Designing a nanobody against a Rhodococcus plasmid activator

How does a binder cover greasy side chains without stranding the charged and polar groups beside them? That is the problem posed by this site on the plasmid replication, integration and excision activator of Rhodococcus erythropolis, where beta strands present valine and isoleucine among acids, amides and a lysine. Every structure and every effect on binding described here is a computed estimate, and none has been measured.

The target, which may be one domain of the protein: MALKAAGNVIPDSSAYEYRAVQVEPKMVRKDPEDPNSEQFQKQKDGTPVWSIDCIRVDRASGNKAIVTVTVPDVMEPDVAGPVEFSEMIAGFWVSRSGSGMWFSASAVASL

The starting nanobody, 113 residues long: EVQLVESGGGVVQPGGSLRLSCVASRITVSRHLMAWYRQTPGNQRDWLATINKYGETFYADSVKGRFTVSRDNAKNTVYLQMNSLRPEDTALYYCRDNPYDYWGQGTLVTVSS

Predicted complex (target, then binder):
């Protein structure tokens, strides 16, 4: 069972650069407790959701990480390399097995 | 449940080489973005290398030219070939399945004379 923390965070868009390295449908399970249950592409108000896998560069430190930003779009975003996200938000999840952050945005565009 | 099991760590002299393995279960590594990270005590995990579903590879500047990420789809395994090892490469090395944010338990690499 995954738990989410209250309160979302708006990341400072000037602090990071993002380079898209992979785009794929955001898949969710019909039964999140059954790893064998049917998977389908997540929808947000009827719009398909996509996962944009990025190398994120911290402009101040130069530190890099892999982050995934989910974006609703009627079509698979055609992006690679430098990208900009619109209205990015982040949140936290907590479960018995761990915790982490998730990221979403309303749109993605190539720079 | 997804499991990632790292292996191949050990003690090696400076300039030496090691090959780390990450065996995955319940996912197909060729369909996922897979990554290697490392961690020293008191520090956050540092990203090192990534291989995407297309077979493209990406590296942190600190390891580019010395480390190579690859995979063997038949064995559902991701590798990290580490050459020209230095004492500062001493760390606990982790494999990560990015879409589901799964991590292995880590394998320790110690580079010392």
């Amino acid at each position: 069972m995954a738990l989410k923390a209250a309160g979302n965070v708006i990341p400072d868009s000037s602090a990071y650069e993002y380079r898209a390295v992979q785009v794929e449908p955001k898949m969710v399970r019909k039964d999140p407790e059954d790893p064998n249950s049917e998977q389908f592409q997540k929808q947000k108000d009827g719009t398909p959701v996509w996962s944009i896998d990025c190398i994120r560069v911290d402009r101040a430190s130069g530190n890099k990480a892999i982050v995934t930003v989910t974006v609703p779009d009627v079509m698979e975003p055609d992006v690679a390399g430098p990208v900009e996200f619109s209205e990015m938000i982040a949140g936290f999840w907590v479960s018995r097995s761990g915790s982490g952050m998730w990221f979403s945005a309303s749109a993605v565009a190539s720079l | 449940e997804v499991q990632l099991v790292e292996s191949g760590g050990g003690v090696v002299q400076p300039g030496g080489s090691l090959r780390l393995s990450c065996v995955a279960s319940r996912i197909t590594v060729s369909r996922h973005l897979m990554a290697w990270y490392r961690q020293t005590p008191g520090n956050q995990r540092d990203w090192l290398a990534t291989i995407n579903k297309y077979g493209e590879t990406f590296y942190a500047d600190s390891v580019k030219g010395r480390f190579t990420v690859s995979r063997d789809n038949a064995k559902n395994t991701v590798y990290l070939q580490m050459n020209s090892l230095r004492p500062e490469d001493t760390a606990l090395y982790y494999c990560r399945d990015n879409p589901y944010d799964y991590w292995g338990q880590g394998t320790l690499v110690t580079v010392s004379s």

Residues are numbered sequentially along each chain, with no antibody numbering scheme. CDR1, CDR2 and CDR3 are the nanobody's variable loops, and the framework is the scaffold that carries them.

In the starting model, the binder's Leu33, Trp47 and Phe58 lie against a patch that includes the target's Val21, Ile55 and Ile66. Its Asn52 and Lys53 hydrogen bond to the strand running from target Val21 to Val23, and its Asn98 bonds to target Asp53 and Thr68. Farther out, binder Asp61 pairs with target Lys64, and binder Tyr100 bonds to target Gln39. This design is the first lead. Substitutions are always in the binder, and each mutant is made from the current lead and compared with it.

1. What happens when Phe58 goes to Ser in CDR2 and Arg96 to Ile in CDR3? Predicted binding is about the same, so the lead stays. The Phe58 ring covers target Val21 and Ile55, whereas the small serine only grazes Ile55. Position 96 brushes target Ile66 with either side chain. The binder also shifts: its Arg31 gains bonds to target Gln22 and Glu24, and its Leu33 moves from Gln22 to Val21, while Trp47 leaves Ile66 and Asp61 loses its salt bridge. The gains may offset the losses.

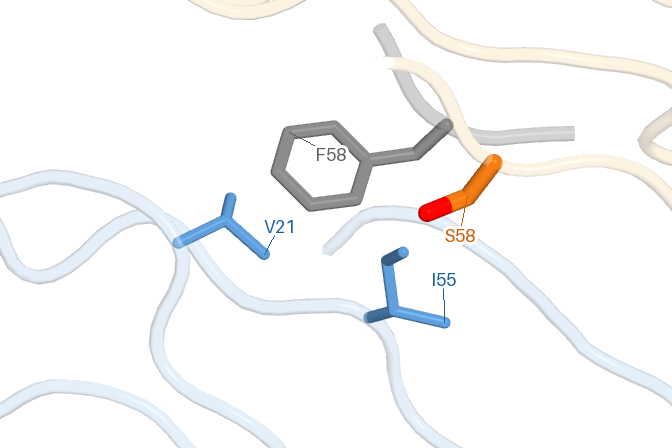
Phe58 to Ser beside target Val21 and Ile55, with the old side chain in gray, the new one in orange and target residues in blue. In every panel, a dashed line is a polar contact in that particular model; the text follows the consensus of the predictions, so the two can differ.

2. What about Asn52 to Val with Lys53 to Met, both in CDR2? This mutant ranks far worse and is dropped. In the lead, Asn52 hydrogen bonds to the backbone of target Val21, and Lys53 bonds to Gln22 and the backbone of Val23. The mutant has no reliable placement on the target. Neither new side chain can donate a hydrogen bond, which probably matters along an exposed strand, though the two effects cannot be separated.

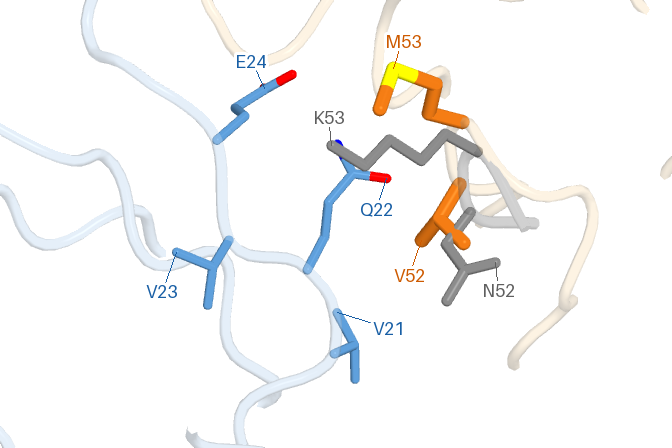
Asn52 to Val and Lys53 to Met, with target Val21, Gln22, Val23 and Glu24.

3. How does the design respond to Leu33 to Lys in CDR1 plus Phe58 to Ala? It is predicted to bind far worse, and the lead is kept. Leu33 rests against target Gln22 and Asp53, and Phe58 against Val21 and Ile55. With both replaced, the binding position becomes uncertain. Lysine might seem a natural partner for Asp53, but burying a charge is costly, and alanine removes hydrophobic cover at the same time.

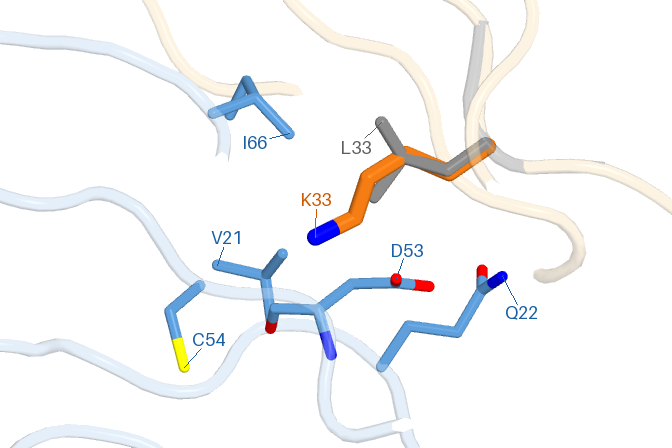
Leu33 to Lys, with the mutant laid onto the earlier design's pose, near target Val21, Gln22, Asp53 and Ile66.

4. What does Pro99 to Lys do on its own in CDR3? The modelled interaction gets stronger, and this mutant becomes the current lead. Proline only skims target Glu24, and lysine has no lasting contact with the target, so the contacts do not explain the gain. Removing proline's rigid ring may let the loop settle differently, or the positive charge may suit the nearby acidic residues.

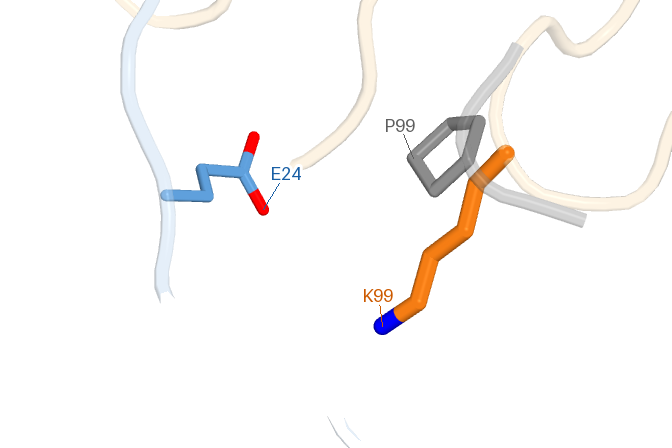
Pro99 to Lys, shown with target Glu24.

5. Where do Leu33 to Trp and Phe58 to Tyr take the design? Predicted binding is far weaker, so neither is kept. Tyr58 covers the same target residues as phenylalanine. Trp33 retains leucine's partners and spreads onto target Val21, Cys54, Ile66 and Val67. Among other changes, binder Lys99 forms a salt bridge with target Asp53, while Asn98 loses its hydrogen bond to that residue. The large indole may be crowding the polar contacts, and its wider reach brings no net benefit here.

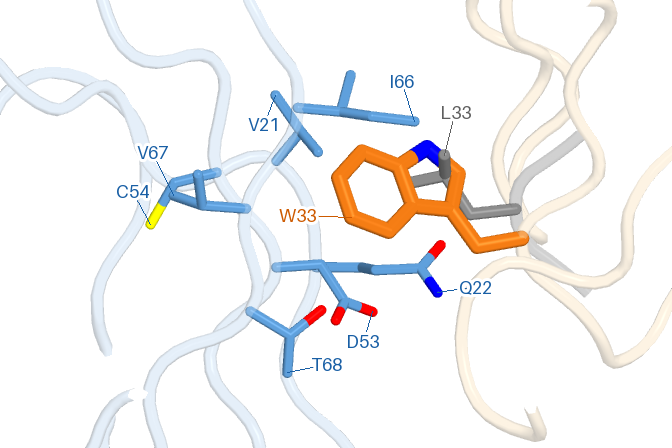
Leu33 to Trp among target Val21, Gln22, Asp53, Cys54, Ile66, Val67 and Thr68.

6. What comes of Asp101 to Ala in CDR3? The mutant ranks about level with the lead, which stays in place. Both side chains lie against target Trp93. The carboxylate has no hydrogen bond or salt bridge with the target to lose, so a methyl group apparently serves as well.

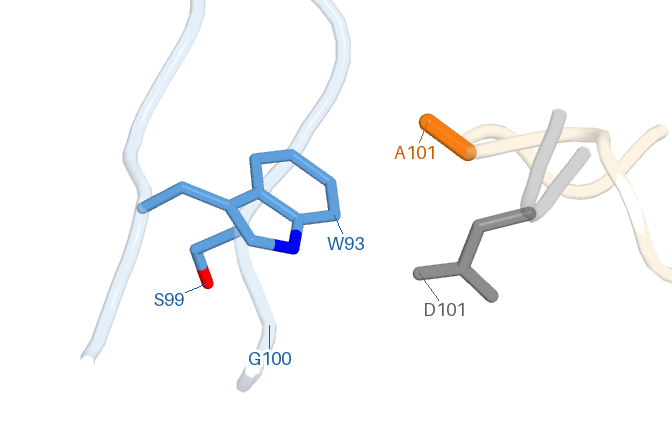
Asp101 to Ala near target Trp93, Ser99 and Gly100.

7. And Leu33 to Tyr, with nothing else changed? The modelled interaction gets much weaker, and the substitution is discarded. Leucine fits against target Gln22 and Asp53, but with tyrosine there is no dependable docking position. This time the loss belongs to position 33 alone. A long, rigid ring probably cannot fit the space that a compact, branched side chain fills.

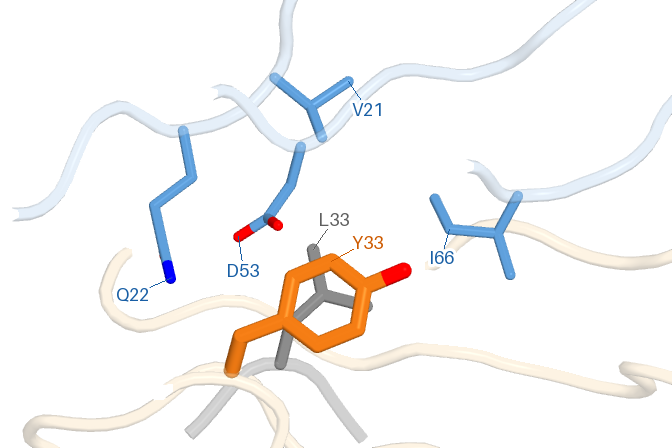
Leu33 to Tyr beside target Val21, Gln22, Asp53 and Ile66.

8. What is the effect of Thr28 to Ile and His32 to Tyr, both in CDR1? The mutant is predicted to bind worse and is set aside. Position 28 has no persistent target contact before or after, and tyrosine gives up only histidine's glancing touch on target Gln22. That hardly accounts for the result. An altered loop shape next to Leu33 is one possibility.

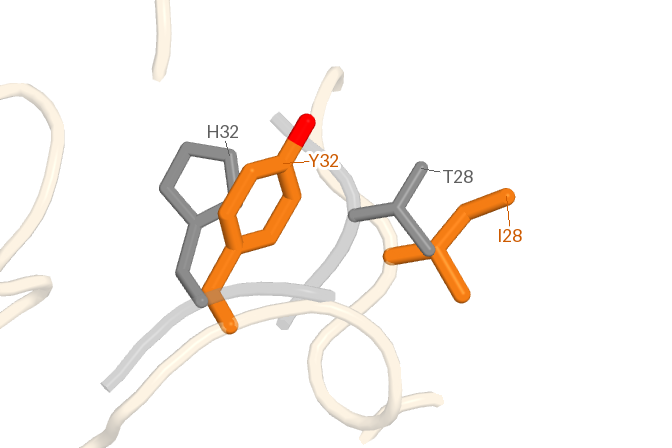
Thr28 to Ile and His32 to Tyr, with no target residue close enough to be drawn.

9. How do Tyr59 to Glu in CDR2 and Asn98 to Tyr in CDR3 fare together? They rank far worse, leaving the lead unchanged. Tyr98 leans on target Ile66 but lacks asparagine's hydrogen bonds to Asp53 and Thr68. Glu59 loses tyrosine's faint contact with target Lys64 and forms no salt bridge in its place. Binder Thr50 reaches Ile66, but Lys53 loses its bond to target Val23 and Asp61 its pairing with Lys64. Trading polar bonds for nonpolar contact seems the likeliest cost.

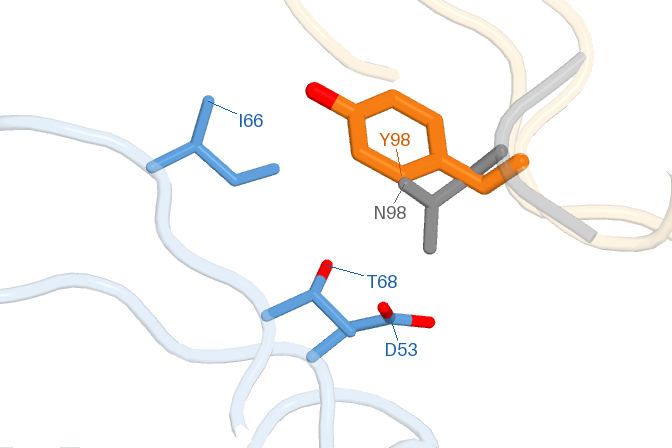
Asn98 to Tyr, with the old binder laid onto the new pose, near target Asp53, Ile66 and Thr68.

10. What follows from Asn52 to Phe and Tyr54 to Lys in CDR2? Predicted binding is much weaker, and the pair is not carried forward. Tyr54 has no stable target contact to lose, but Asn52 bonds to the backbone of target Val21, which a phenylalanine side chain cannot do. The complex no longer has a well-defined arrangement. As in mutant 2, suspicion falls on the missing asparagine, though neither mutant changes it alone.

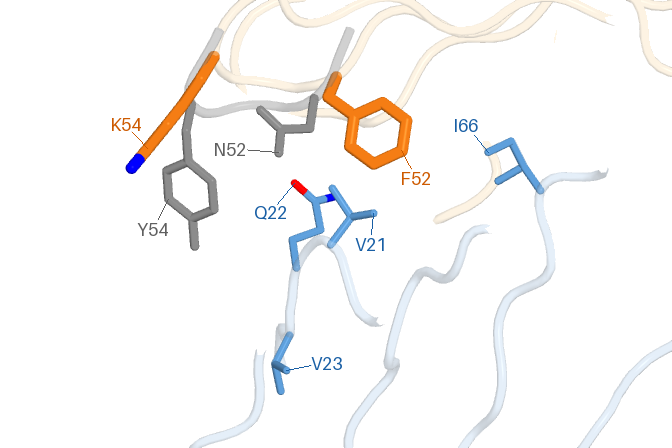
Asn52 to Phe and Tyr54 to Lys, with target Val21, Gln22, Val23 and Ile66.

11. What if Leu33 goes to Gln and Phe58 to Tyr? The mutant is predicted to bind far worse, so the lead holds. Leucine's contacts with target Gln22 and Asp53 and the ring's with Val21 and Ile55 give way to an uncertain placement. Tyr58 preserves its contacts in mutant 5, so glutamine is the likelier cause. It is close to leucine in size, which suggests that position 33 depends on nonpolar character as well as fit.

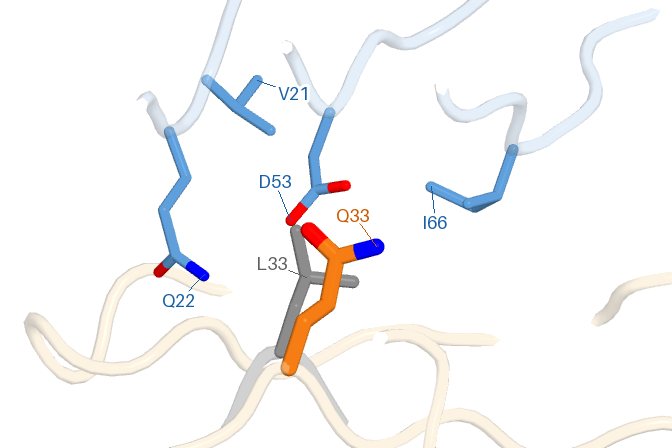
Leu33 to Gln near target Val21, Gln22, Asp53 and Ile66.

12. How does the binder take Lys53 to Gly together with Asn98 to Ser? The modelled interaction gets weaker, and both are left behind. Glycine keeps the main-chain hydrogen bond to target Gln22, but loses lysine's contact with Gln22 and Glu24 and its bond to Val23. Serine only brushes target Ile66 and seems too short to bond to Asp53 and Thr68. Either loss could contribute.

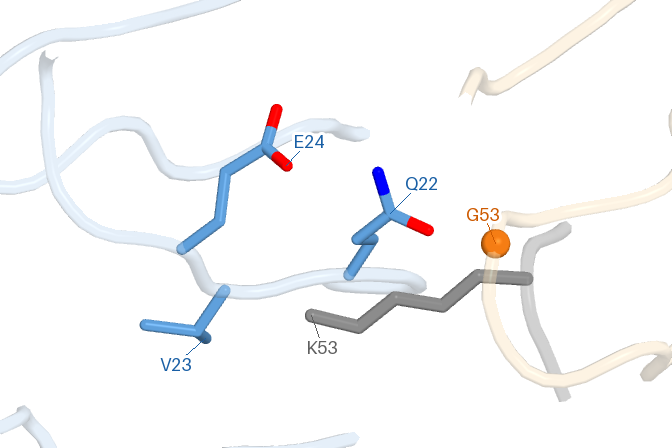
Lys53 to Gly beside target Gln22, Val23 and Glu24.

13. What do Arg96 to Leu and Asp101 to Arg bring to CDR3? Predicted binding is essentially unchanged, and so is the lead. Position 96 loses its light touch on target Ile66, and position 101 leaves Trp93, while binder Thr50 comes to rest on Ile66. The lost contacts appear to be peripheral, in keeping with the tolerance for alanine at position 101.

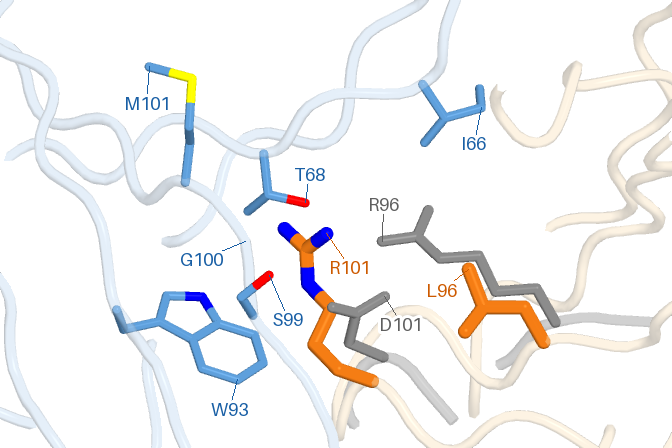
Arg96 to Leu and Asp101 to Arg, with target Ile66, Thr68, Trp93 and Met101.

14. What results from combining Leu33 to Tyr with Asn98 to Ser? This mutant ranks far worse and is not kept. In the lead, Leu33 and Asn98 both meet target Asp53, one by close contact and the other by a hydrogen bond. With both changed, the binder has no trustworthy position. Tyr33 alone has this effect in mutant 7, so all that can be said of serine is that it offers no rescue.

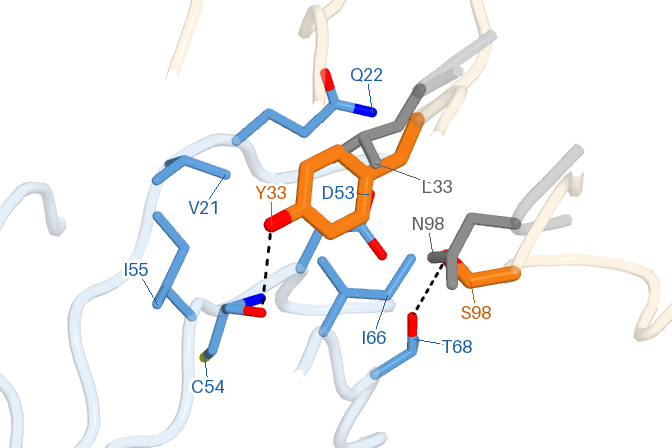
Leu33 to Tyr and Asn98 to Ser, with target Val21, Gln22, Asp53, Ile66 and Thr68.

15. What about Arg96 to Tyr with Tyr100 to His in CDR3? The mutant is predicted to bind better and takes over as the current lead. Tyr96 skims target Ile66 just as arginine does, and by this stage position 100 has no lasting target contact with either residue. The new contacts are in the framework: binder Tyr37 meets target Ala65 and bonds to the backbone of Ile66, while Gln44 settles against Asn63. The Lys53 bond to target Val23, the Phe58 contact with Ile55 and the Asp61 salt bridge are lost. The pair may act indirectly, by letting the framework sit closer to the target.

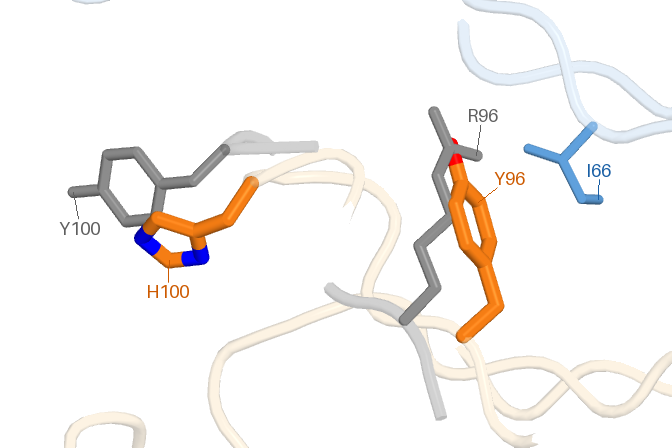
Arg96 to Tyr and Tyr100 to His, shown with target Ile66.

16. How does His32 to Tyr in CDR1 combine with Tyr54 to Arg in CDR2? Predicted binding is stronger, and both substitutions enter the current lead. Position 32 has no regular target contact either way, and arginine gives up tyrosine's slight contact with target Gln22 and Val23. The contacts offer no explanation, though extra positive charge may suit the region around target Glu24. Tyr32 also appears in mutant 8, which ranks worse, so its effect may depend on the accompanying changes.

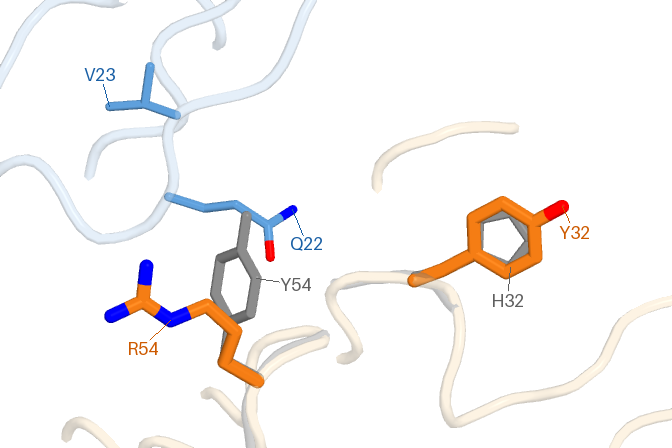
His32 to Tyr and Tyr54 to Arg, with target Gln22 and Val23.

17. What happens with Lys53 to Glu and Phe58 to Trp in CDR2? The modelled interaction gets weaker, and the lead is retained. Lys53 now forms a salt bridge with target Glu24. Glutamate preserves the contacts with Gln22 but puts one negative charge beside another. Trp58 extends from target Val21 to Ile55, and binder Trp47 gains Ala65, while Leu33 leaves Gln22 and Asp46 loses its salt bridge to Lys64. Charge repulsion plausibly outweighs the added hydrophobic contact.

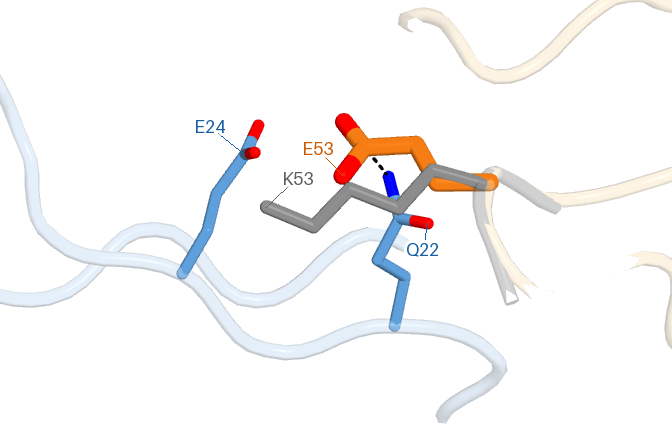
Lys53 to Glu beside target Gln22 and Glu24.

18. What does Glu56 to Ser do in CDR2? It ranks about the same, and the lead keeps its glutamate. That side chain only grazes target Val21, and serine has no sustained contact at all. The position seems to lie at the margin of the site, where this change in length and charge matters little.

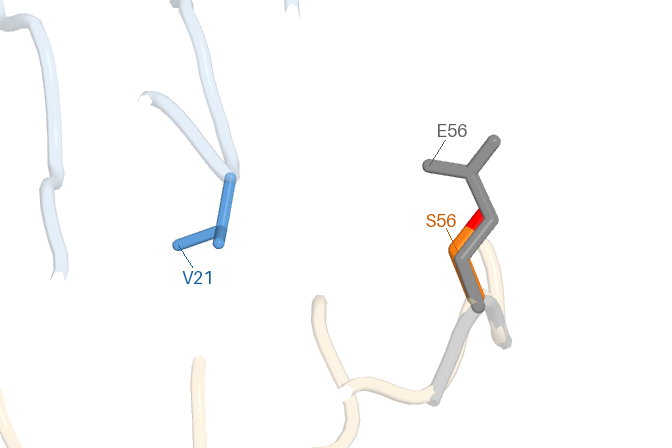
Glu56 to Ser near target Val21.

The best design overall is mutant 16, which carries His32 to Tyr, Tyr54 to Arg, Arg96 to Tyr, Pro99 to Lys and Tyr100 to His. It ranks far better than the start, and its interface is predicted with confidence.

Its sequence: EVQLVESGGGVVQPGGSLRLSCVASRITVSRYLMAWYRQTPGNQRDWLATINKRGETFYADSVKGRFTVSRDNAKNTVYLQMNSLRPEDTALYYCYDNKHDYWGQGTLVTVSS

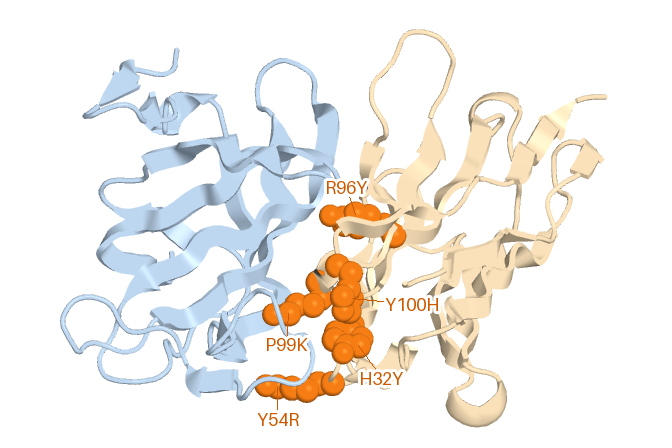
The whole final complex, with the target in pale blue, the binder in pale orange and side chains that differ from the start as orange spheres.

What does this target want from a binder? The predictions favor a compact, nonpolar leucine at binder position 33, against target Gln22 and Asp53. They favor small amides at positions 52 and 98, with Asn52 bonding to the backbone of target Val21 and Asn98 to Asp53 and Thr68, and a positive Lys53 beside Gln22 and Glu24. Phe58 covers target Val21, although one mutant manages without it in a shifted pose.

The framework carries the rest of the modelled interface. The aromatic Tyr37 and Trp47, with Gln44, Arg45, Asp46 and Ala60, line the target strand from Asn63 to Ile66, and the acidic Asp46 pairs with target Lys64. These positions are never varied here, so their value is inferred from contacts alone.

The predictions disfavor bulky or polar replacements for Leu33, nonpolar residues at position 52, loss of the Asn98 hydrogen bonds and an acid facing target Glu24, though only Leu33 to Tyr is tested in isolation. The predicted gains come from keeping this core intact and adjusting nearby loop positions that have little direct contact with the target.